The target is an SRPBCC domain-containing protein from Myxococcota.

Target sequence: MELRTEIEISAPPAAVWEVLTDFARYPEWNPFLVEVQGSPKVGGELRVAVSPPDSREYHLLATLVTYEPQRELRWRGKWGASFLLEGEHFFRLVAVDVDRTRVIHGEDFRGVLVRFLGRKLTLVARGFVFMNQALKRRVESGLRSSQGAASAAASP

Starting minibinder sequence: SAEEARQEQDRKDLEDVIARVQASDALTRDQKRTVLEQLYAFRAAGYDEEFMDDVMDFFFEYFYV

Backbone model:
Amino acid sequence: MELRTEIEISAPPAAVWEVLTDFARYPEWNPFLVEVQGSPKVGGELRVAVSPPDSREYHLLATLVTYEPQRELRWRGKWGASFLLEGEHFFRLVAVDVDRTRVIHGEDFRGVLVRFLGRKLTLVARGFVFMNQALKRRVESGLRSSQGAASAAASP
Amino acid sequence: SAEEARQEQDRKDLEDVIARVQASDALTRDQKRTVLEQLYAFRAAGYDEEFMDDVMDFFFEYFYV
């Protein structure tokens, strides 16, 4: 079972990556992953707080499994045991051109309980869309601020 | 009917999950008991989707810590 969303952000992959990997600031902008705590090291533990729309907030422990700068961020969480329910949450960055990045935001589910996720998958997918839009706004606003600051510095 | 076919599939899928939980070496005895109690309650509730949503919420909270 897989969820996939995508969004195009008018920024280079480096600018997107900087916001996406700054876990400490997620509470400032992210309406879906409202908190992520932990070191961005492969094999490291992450504590993730998830707030799907129209649903209870829930928490999970995850392991960072992919950290490829400007290309892919991926973590794996399980509930009980991998045979029950396991999810791999990921972001892949694809440069469309120098100042445009496609972000593929998805999750791969496995386990015997996946069949029973039902309506929760719909709510989670809506949460992905809300996060994608917030990420876009955060990145593009930050870039405009940096461009504005550079212009002001260049002026007499 | 389509509804009867769905309920029969839910029953078969649920019995498979129950058997896998019972046979698991990856869960503690207390975890197995807790999970099985919820699965049995789902079965007793007649495979109600809203009930299963609550069961899944319980599992998300239970396994966090």

Every structure and outcome here is a model's prediction, and none comes from an experiment.

## Design 1: Met52 and Met56

Problem: What is the expected binding outcome of leucine in place of Met52 and tryptophan in place of Met56 in the starting binder, our first incumbent?

Solution: Binding is predicted to be impaired, so the incumbent stays. On helix 3, Leu52 rests against target Phe116 as methionine does. Trp56 keeps target Leu113 and Lys120, adds Leu85, Phe116 and Leu117, and hydrogen-bonds to the Phe116 backbone. These extra contacts do not explain the decline, and neither swap can be blamed alone.

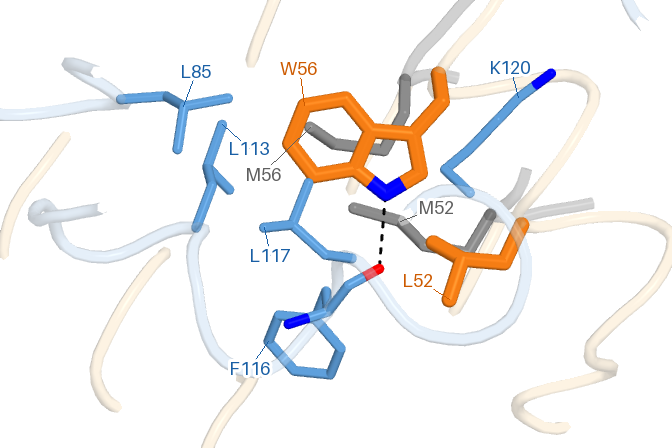
Leucine and tryptophan in place of Met52 and Met56 near target Leu113, Phe116 and Lys120, with old side chains gray, new ones orange and target residues blue. Dashes in these pictures mark polar contacts in a single prediction; the description keeps to bonds found in a majority of the models.

## Design 2: Phe63

Problem: Is isoleucine in place of the binder's Phe63 predicted to improve, impair or maintain binding?

Solution: It is predicted to impair binding severely and is dropped. Phe63, on helix 3, lies against target Trp79, Gly80 and Leu84. With isoleucine, the binder cannot be placed reliably, leaving no contacts to compare. A short, branched side chain may be a poor substitute for a flat ring.

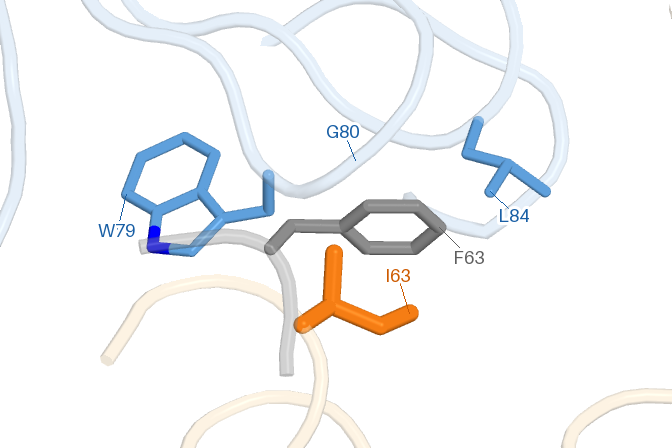
Isoleucine in place of Phe63, with target Trp79, Gly80 and Leu84.

## Design 3: Glu61

Problem: Would aspartate in place of the binder's Glu61 help or hurt the interaction?

Solution: It is predicted to help, and this design becomes the incumbent. Glu61, on helix 3, only grazes target Arg56, whereas aspartate forms a salt bridge with it. Binder Asp57 also meets target Tyr58. The charge is unchanged, so the shorter side chain probably positions it better.

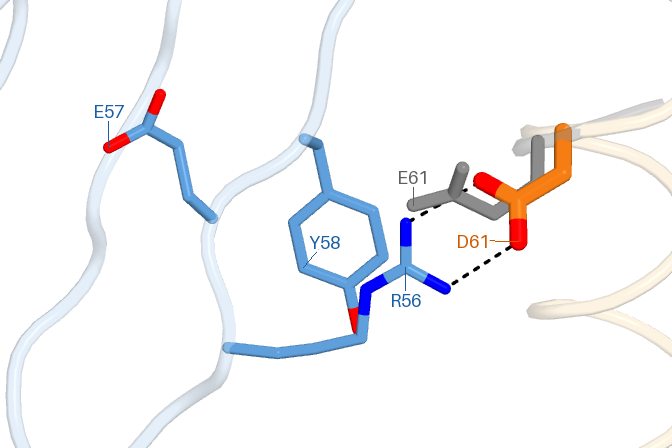
Aspartate in place of Glu61, with target Arg56 and Tyr58.

## Design 4: Asp13 and Met52

Problem: How is the binder expected to fare with asparagine in place of Asp13 and lysine in place of Met52?

Solution: Binding is expected to improve, and both swaps are carried forward. On helix 1, Asn13 trades a salt bridge to target Arg115 for a hydrogen bond and adds contact with Phe116, which binder position 52 still touches. Target Arg115 also loses its bridge to binder Asp10 and gains one to Asp16. This rearrangement may suit the site, but the credit cannot be divided between the swaps.

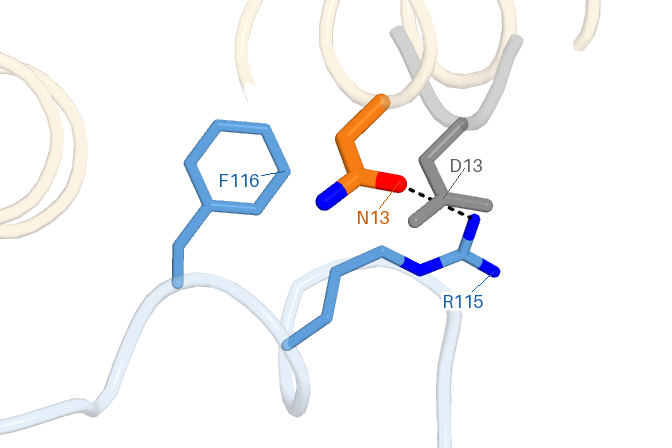
Asparagine in place of Asp13, with target Arg115 and Phe116.

## Design 5: Tyr64

Problem: Is aspartate in place of the binder's Tyr64 expected to improve, impair or maintain binding?

Solution: It is predicted to improve binding and joins the incumbent. In the loop after helix 3, tyrosine leans on target His59 and Leu60. Aspartate instead forms a salt bridge with target Arg56, touches Tyr58 and hydrogen-bonds to the side chain and backbone of His59. Binder Val65 now contacts target His59 and Leu60, pairing backbones with His59. This polar network appears to outweigh losses elsewhere, including binder Asp57's bridge to target Arg56.

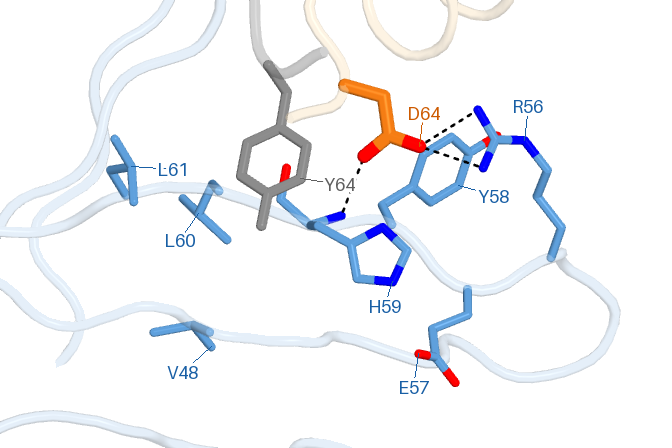
Aspartate in place of Tyr64, with target Arg56, Tyr58, His59 and Leu60.

## Design 6: Asp53

Problem: Would leucine in place of the binder's Asp53 help or hurt?

Solution: Neither, really, by prediction, so the incumbent stays. This helix 3 position gives up its salt bridge to target Arg119 but still touches that residue. It also reaches target Lys120, which binder Met56 releases. The bridge may be worth little, or nonpolar contact may compensate.

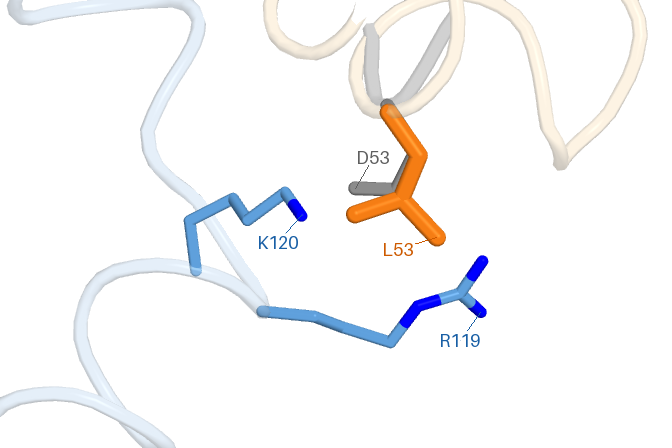
Leucine in place of Asp53, with target Arg119 and Lys120.

## Design 7: Glu50

Problem: What binding outcome is expected from isoleucine in place of the binder's Glu50?

Solution: Predicted binding is comparable to that of the incumbent, which is retained. Glu50, on helix 3, forms a salt bridge with target Arg119, while isoleucine finds no lasting partner. Charge pairs can add little when water competes for them, which may apply here.

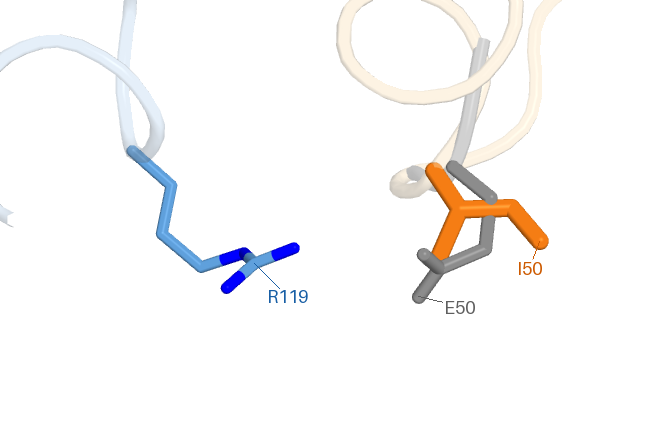
Isoleucine in place of Glu50, with target Arg119.

## Design 8: Arg20 and Lys52

Problem: Are glutamine in place of the binder's Arg20 and arginine in place of its Lys52 predicted to improve, impair or maintain binding?

Solution: They are expected to impair it greatly, and neither is kept. On helix 1, Gln20 retains target Val112 but loses Phe83. Arg52 still meets target Phe116, whose other binder partners shift as Phe51 and Val55 leave and Leu14 and Phe42 arrive. Either swap could be disturbing the hydrophobic fit.

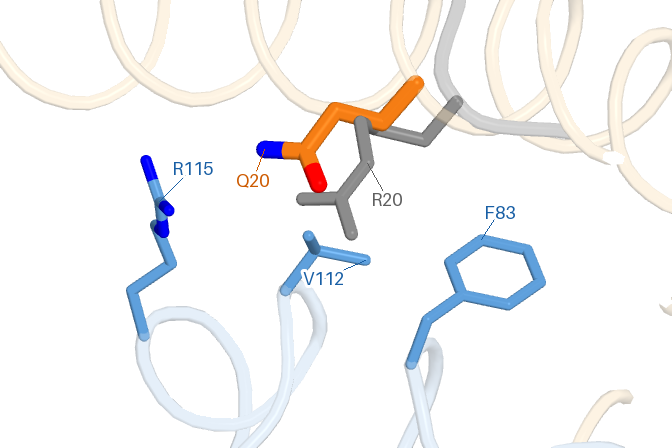
Glutamine in place of Arg20, with target Phe83, Val112 and Arg115.

## Design 9: Asn13

Problem: Would lysine in place of the binder's Asn13 help or hurt?

Solution: It is predicted to hurt badly, so Asn13 stays. Lysine still touches target Arg115 but loses the hydrogen bond to it and the contact with Phe116. Binder Val17 and Val55 also part from target Phe116. A positive charge beside arginine plausibly unsettles the whole patch.

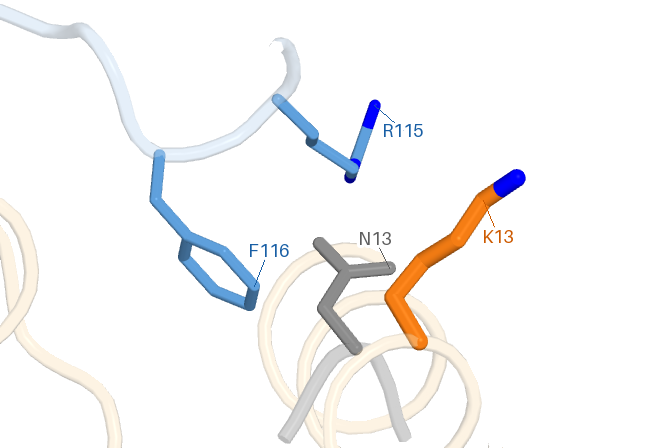
Lysine in place of Asn13, with target Arg115 and Phe116.

## Design 10: Phe60

Problem: How is binding expected to compare with the incumbent's when leucine stands in place of binder Phe60?

Solution: It is predicted to be comparable, and the swap is not adopted. From helix 3, phenylalanine contacts target Tyr58, Trp79, Leu85 and Lys120. Leucine keeps all but Leu85, suggesting that a smaller hydrophobic side chain suffices.

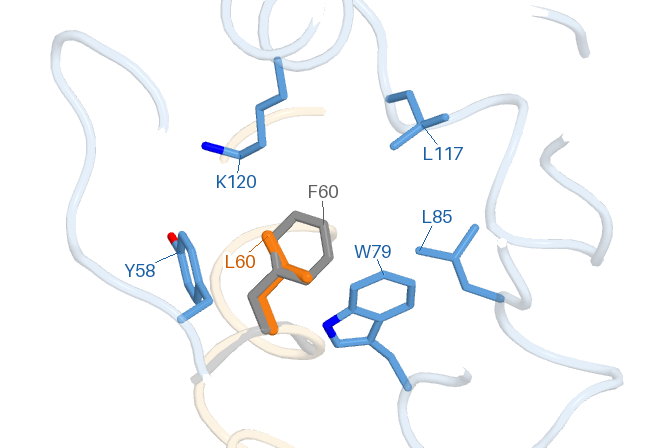
Leucine in place of Phe60, with target Tyr58, Trp79, Leu85 and Lys120.

## Design 11: Phe63

Problem: Is methionine in place of the binder's Phe63 expected to improve, impair or maintain binding?

Solution: It is predicted to impair binding sharply and is discarded. Methionine loses the ring's contacts with target Trp79, Gly80 and Leu84 and merely brushes Leu61. Farther away, binder Asn13 loses its hydrogen bond to target Arg115, and binder Arg20 comes close to that like charge. The ring may help seat the entire binder.

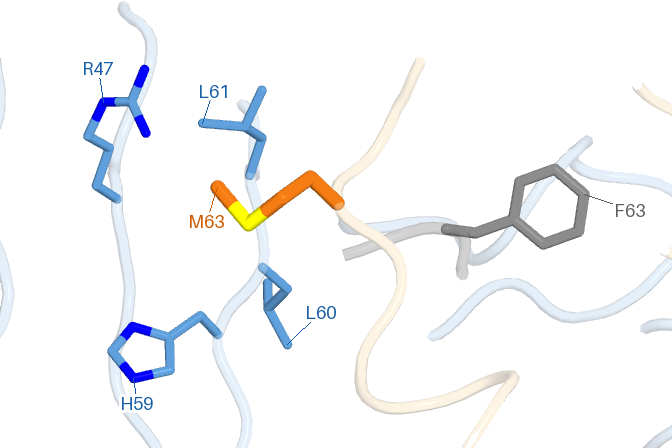
Methionine in place of Phe63, with the old binder overlaid on the new pose beside target Arg47, His59, Leu60 and Leu61.

## Design 12: Asp57

Problem: Would asparagine in place of the binder's Asp57 help or hurt?

Solution: Neither is predicted, and the incumbent stands. The salt bridge from this helix 3 position to target Lys120 becomes a hydrogen bond, and binder Asp61 gains a hydrogen bond to target Tyr58. A neutral polar partner seems adequate for the lysine.

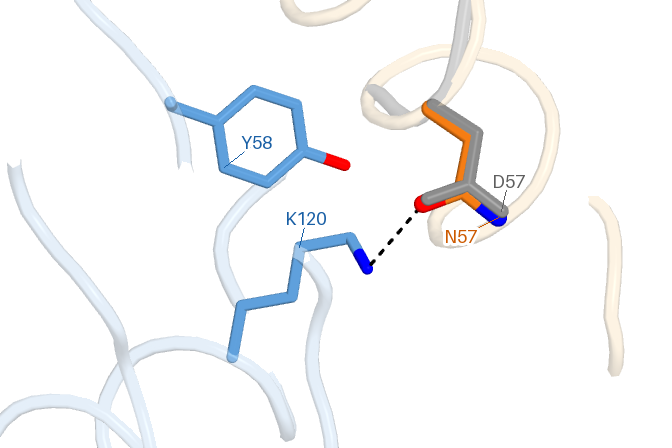
Asparagine in place of Asp57, with target Tyr58 and Lys120.

## Design 13: Asp53 and Met56

Problem: What is the expected outcome of tyrosine in place of the binder's Asp53 and isoleucine in place of its Met56?

Solution: Predicted binding is much impaired, so both are dropped. Tyr53 exchanges the salt bridge to target Arg119 for a hydrogen bond to its backbone and lies along Gly118, Arg119 and Lys120. Ile56 keeps target Phe116 but loses Leu113, Leu117 and Lys120. Since position 53 tolerates leucine, losing methionine's reach is a plausible cause, though neither swap is tested alone.

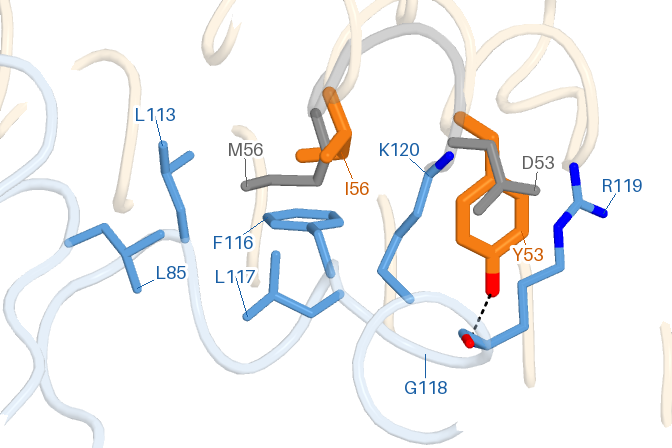
Tyrosine and isoleucine in place of Asp53 and Met56, with target Leu113, Phe116, Leu117, Arg119 and Lys120.

## Design 14: Leu14 and Phe51

Problem: Are isoleucine in place of the binder's Leu14 and lysine in place of its Phe51 expected to improve, impair or maintain binding?

Solution: They are predicted to impair it, and the incumbent remains. On helix 1, Ile14 settles against target Phe116, which leucine only skims. On helix 3, Lys51 loses phenylalanine's contact with that same residue, and binder Phe60 leaves target Lys120. Removing the ring may cost more than isoleucine adds, but the two effects are entangled.

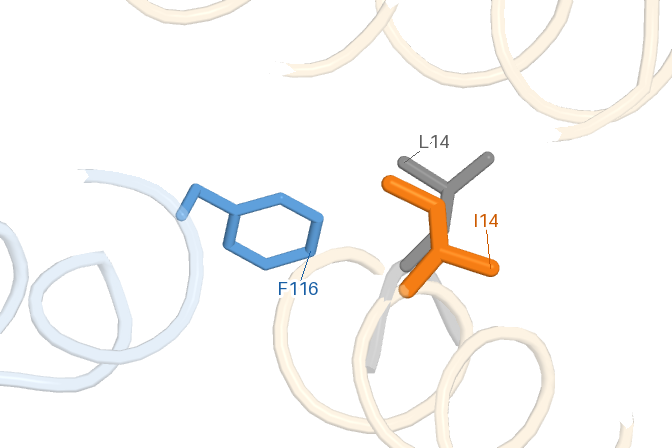
Isoleucine in place of Leu14, with target Phe116.

## Design 15: Phe63

Problem: Would leucine in place of the binder's Phe63 help or hurt?

Solution: It is expected to hurt greatly, so Phe63 stays. Leucine keeps target Trp79 and Gly80, but both it and binder Leu27 lose target Leu84. With isoleucine and methionine also faring poorly, this site appears to need the ring's size and shape as well as its hydrophobicity.

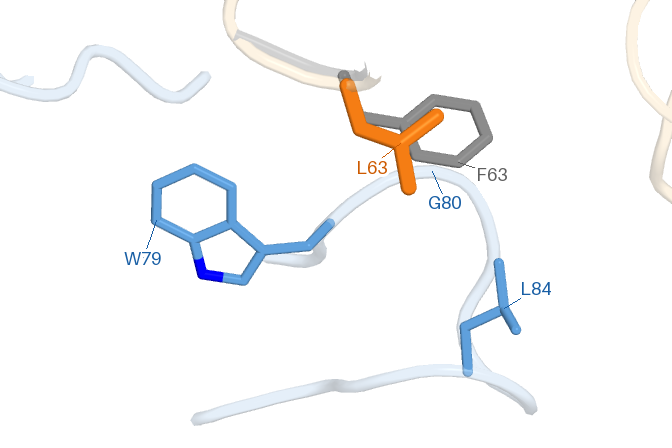
Leucine in place of Phe63, with target Trp79, Gly80 and Leu84.

## Design 16: Lys52

Problem: What binding outcome is expected from asparagine in place of the binder's Lys52?

Solution: Predicted binding is comparable to that of the incumbent, which keeps its lysine. Both side chains touch target Phe116, so a positive charge seems unnecessary here. Binder Asn13 loses its hydrogen bond to target Arg115, suggesting that this bond alone is not decisive.

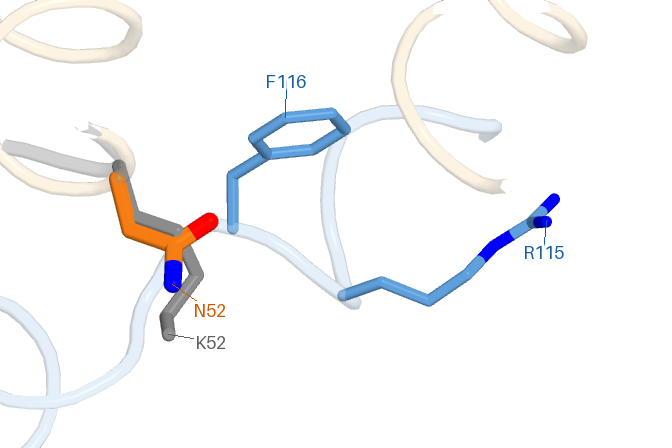
Asparagine in place of Lys52, with target Arg115 and Phe116.

## Design 17: Leu27 and Asp53

Problem: Are valine in place of the binder's Leu27 and asparagine in place of its Asp53 predicted to improve, impair or maintain binding?

Solution: They are expected to maintain it, and neither is adopted. In the loop after helix 1, leucine sits against target Phe83 and Leu84, whereas valine just grazes Ala81 and Leu84. Asn53 touches target Arg119 without the salt bridge and hydrogen-bonds to Lys120. Both positions look tolerant, although opposing effects could cancel.

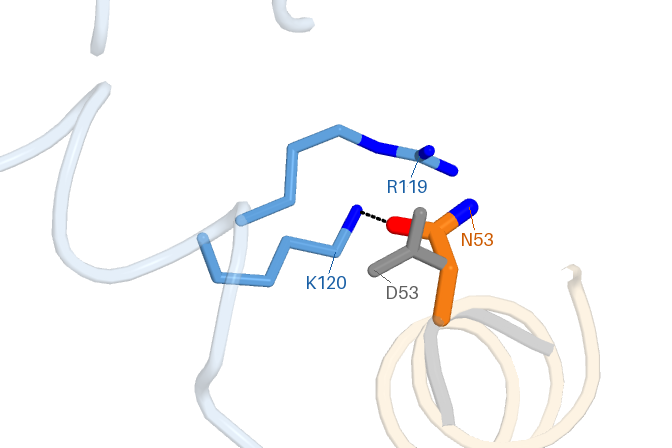
Asparagine in place of Asp53, with target Arg119 and Lys120.

## Design 18: Phe60

Problem: Would isoleucine in place of the binder's Phe60 help or hurt?

Solution: Neither, according to the prediction, so the incumbent holds. Isoleucine keeps target Tyr58 and Lys120 but loses Trp79 and Leu85. Binder Asp64 loses its bridge to target Arg56 while settling against His59. The contacts do not explain why these losses cost so little.

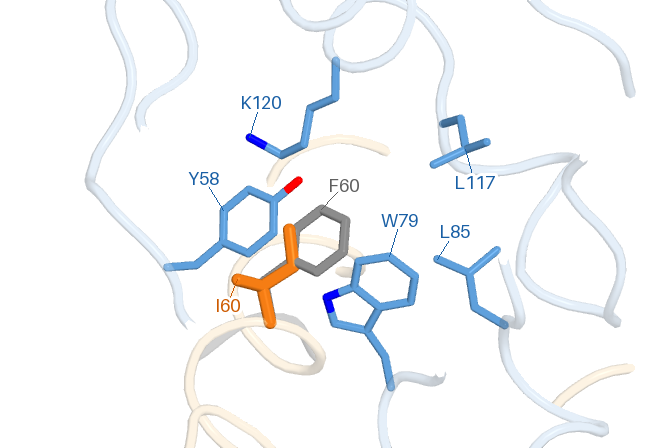
Isoleucine in place of Phe60, with target Tyr58, Trp79, Leu85 and Lys120.

## What this target wants

The best overall is design 5, which is predicted to bind far better than the start, with a confidently modelled interface. It carries asparagine in place of Asp13, lysine in place of Met52, and aspartate in place of both Glu61 and Tyr64.

Final sequence: SAEEARQEQDRKNLEDVIARVQASDALTRDQKRTVLEQLYAFRAAGYDEEFKDDVMDFFFDYFDV

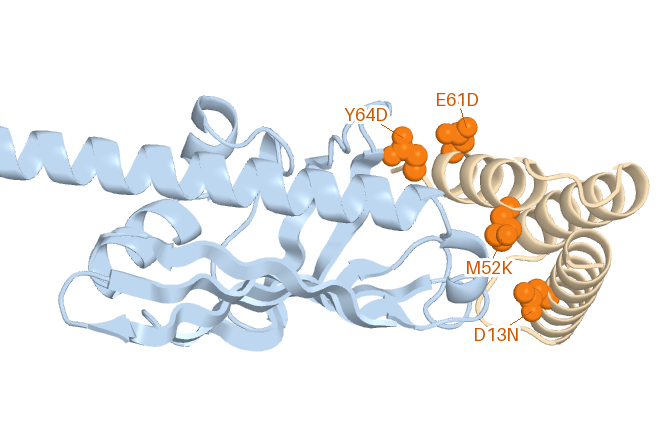
The final complex, with the target pale blue, the binder pale orange and side chains that differ from the start as orange spheres.

The predictions favor a hydrophobic interface anchored by binder Phe63 against target Trp79, Gly80 and Leu84. Binder position 60 is more forgiving, accepting leucine or isoleucine. They also favor keeping the binder's long Met56 and aromatic Phe51 against target Phe116, and its Arg20 against target Phe83, although that evidence comes only from paired swaps.

Among polar contacts, the clearest predicted gains come from short acidic side chains at binder positions 61 and 64, both facing target Arg56, with the latter also bonding to His59. Binder Asn13 and Lys52 are favored as a pair, though asparagine serves about as well at 52. Individual salt bridges from binder positions 50, 53 and 57 to target Arg119 or Lys120 appear dispensable.

The predictions argue against aliphatic replacements for binder Phe63, lysine at binder position 13 beside target Arg115, and swaps that pull the binder's Phe51 or Val55 away from target Phe116.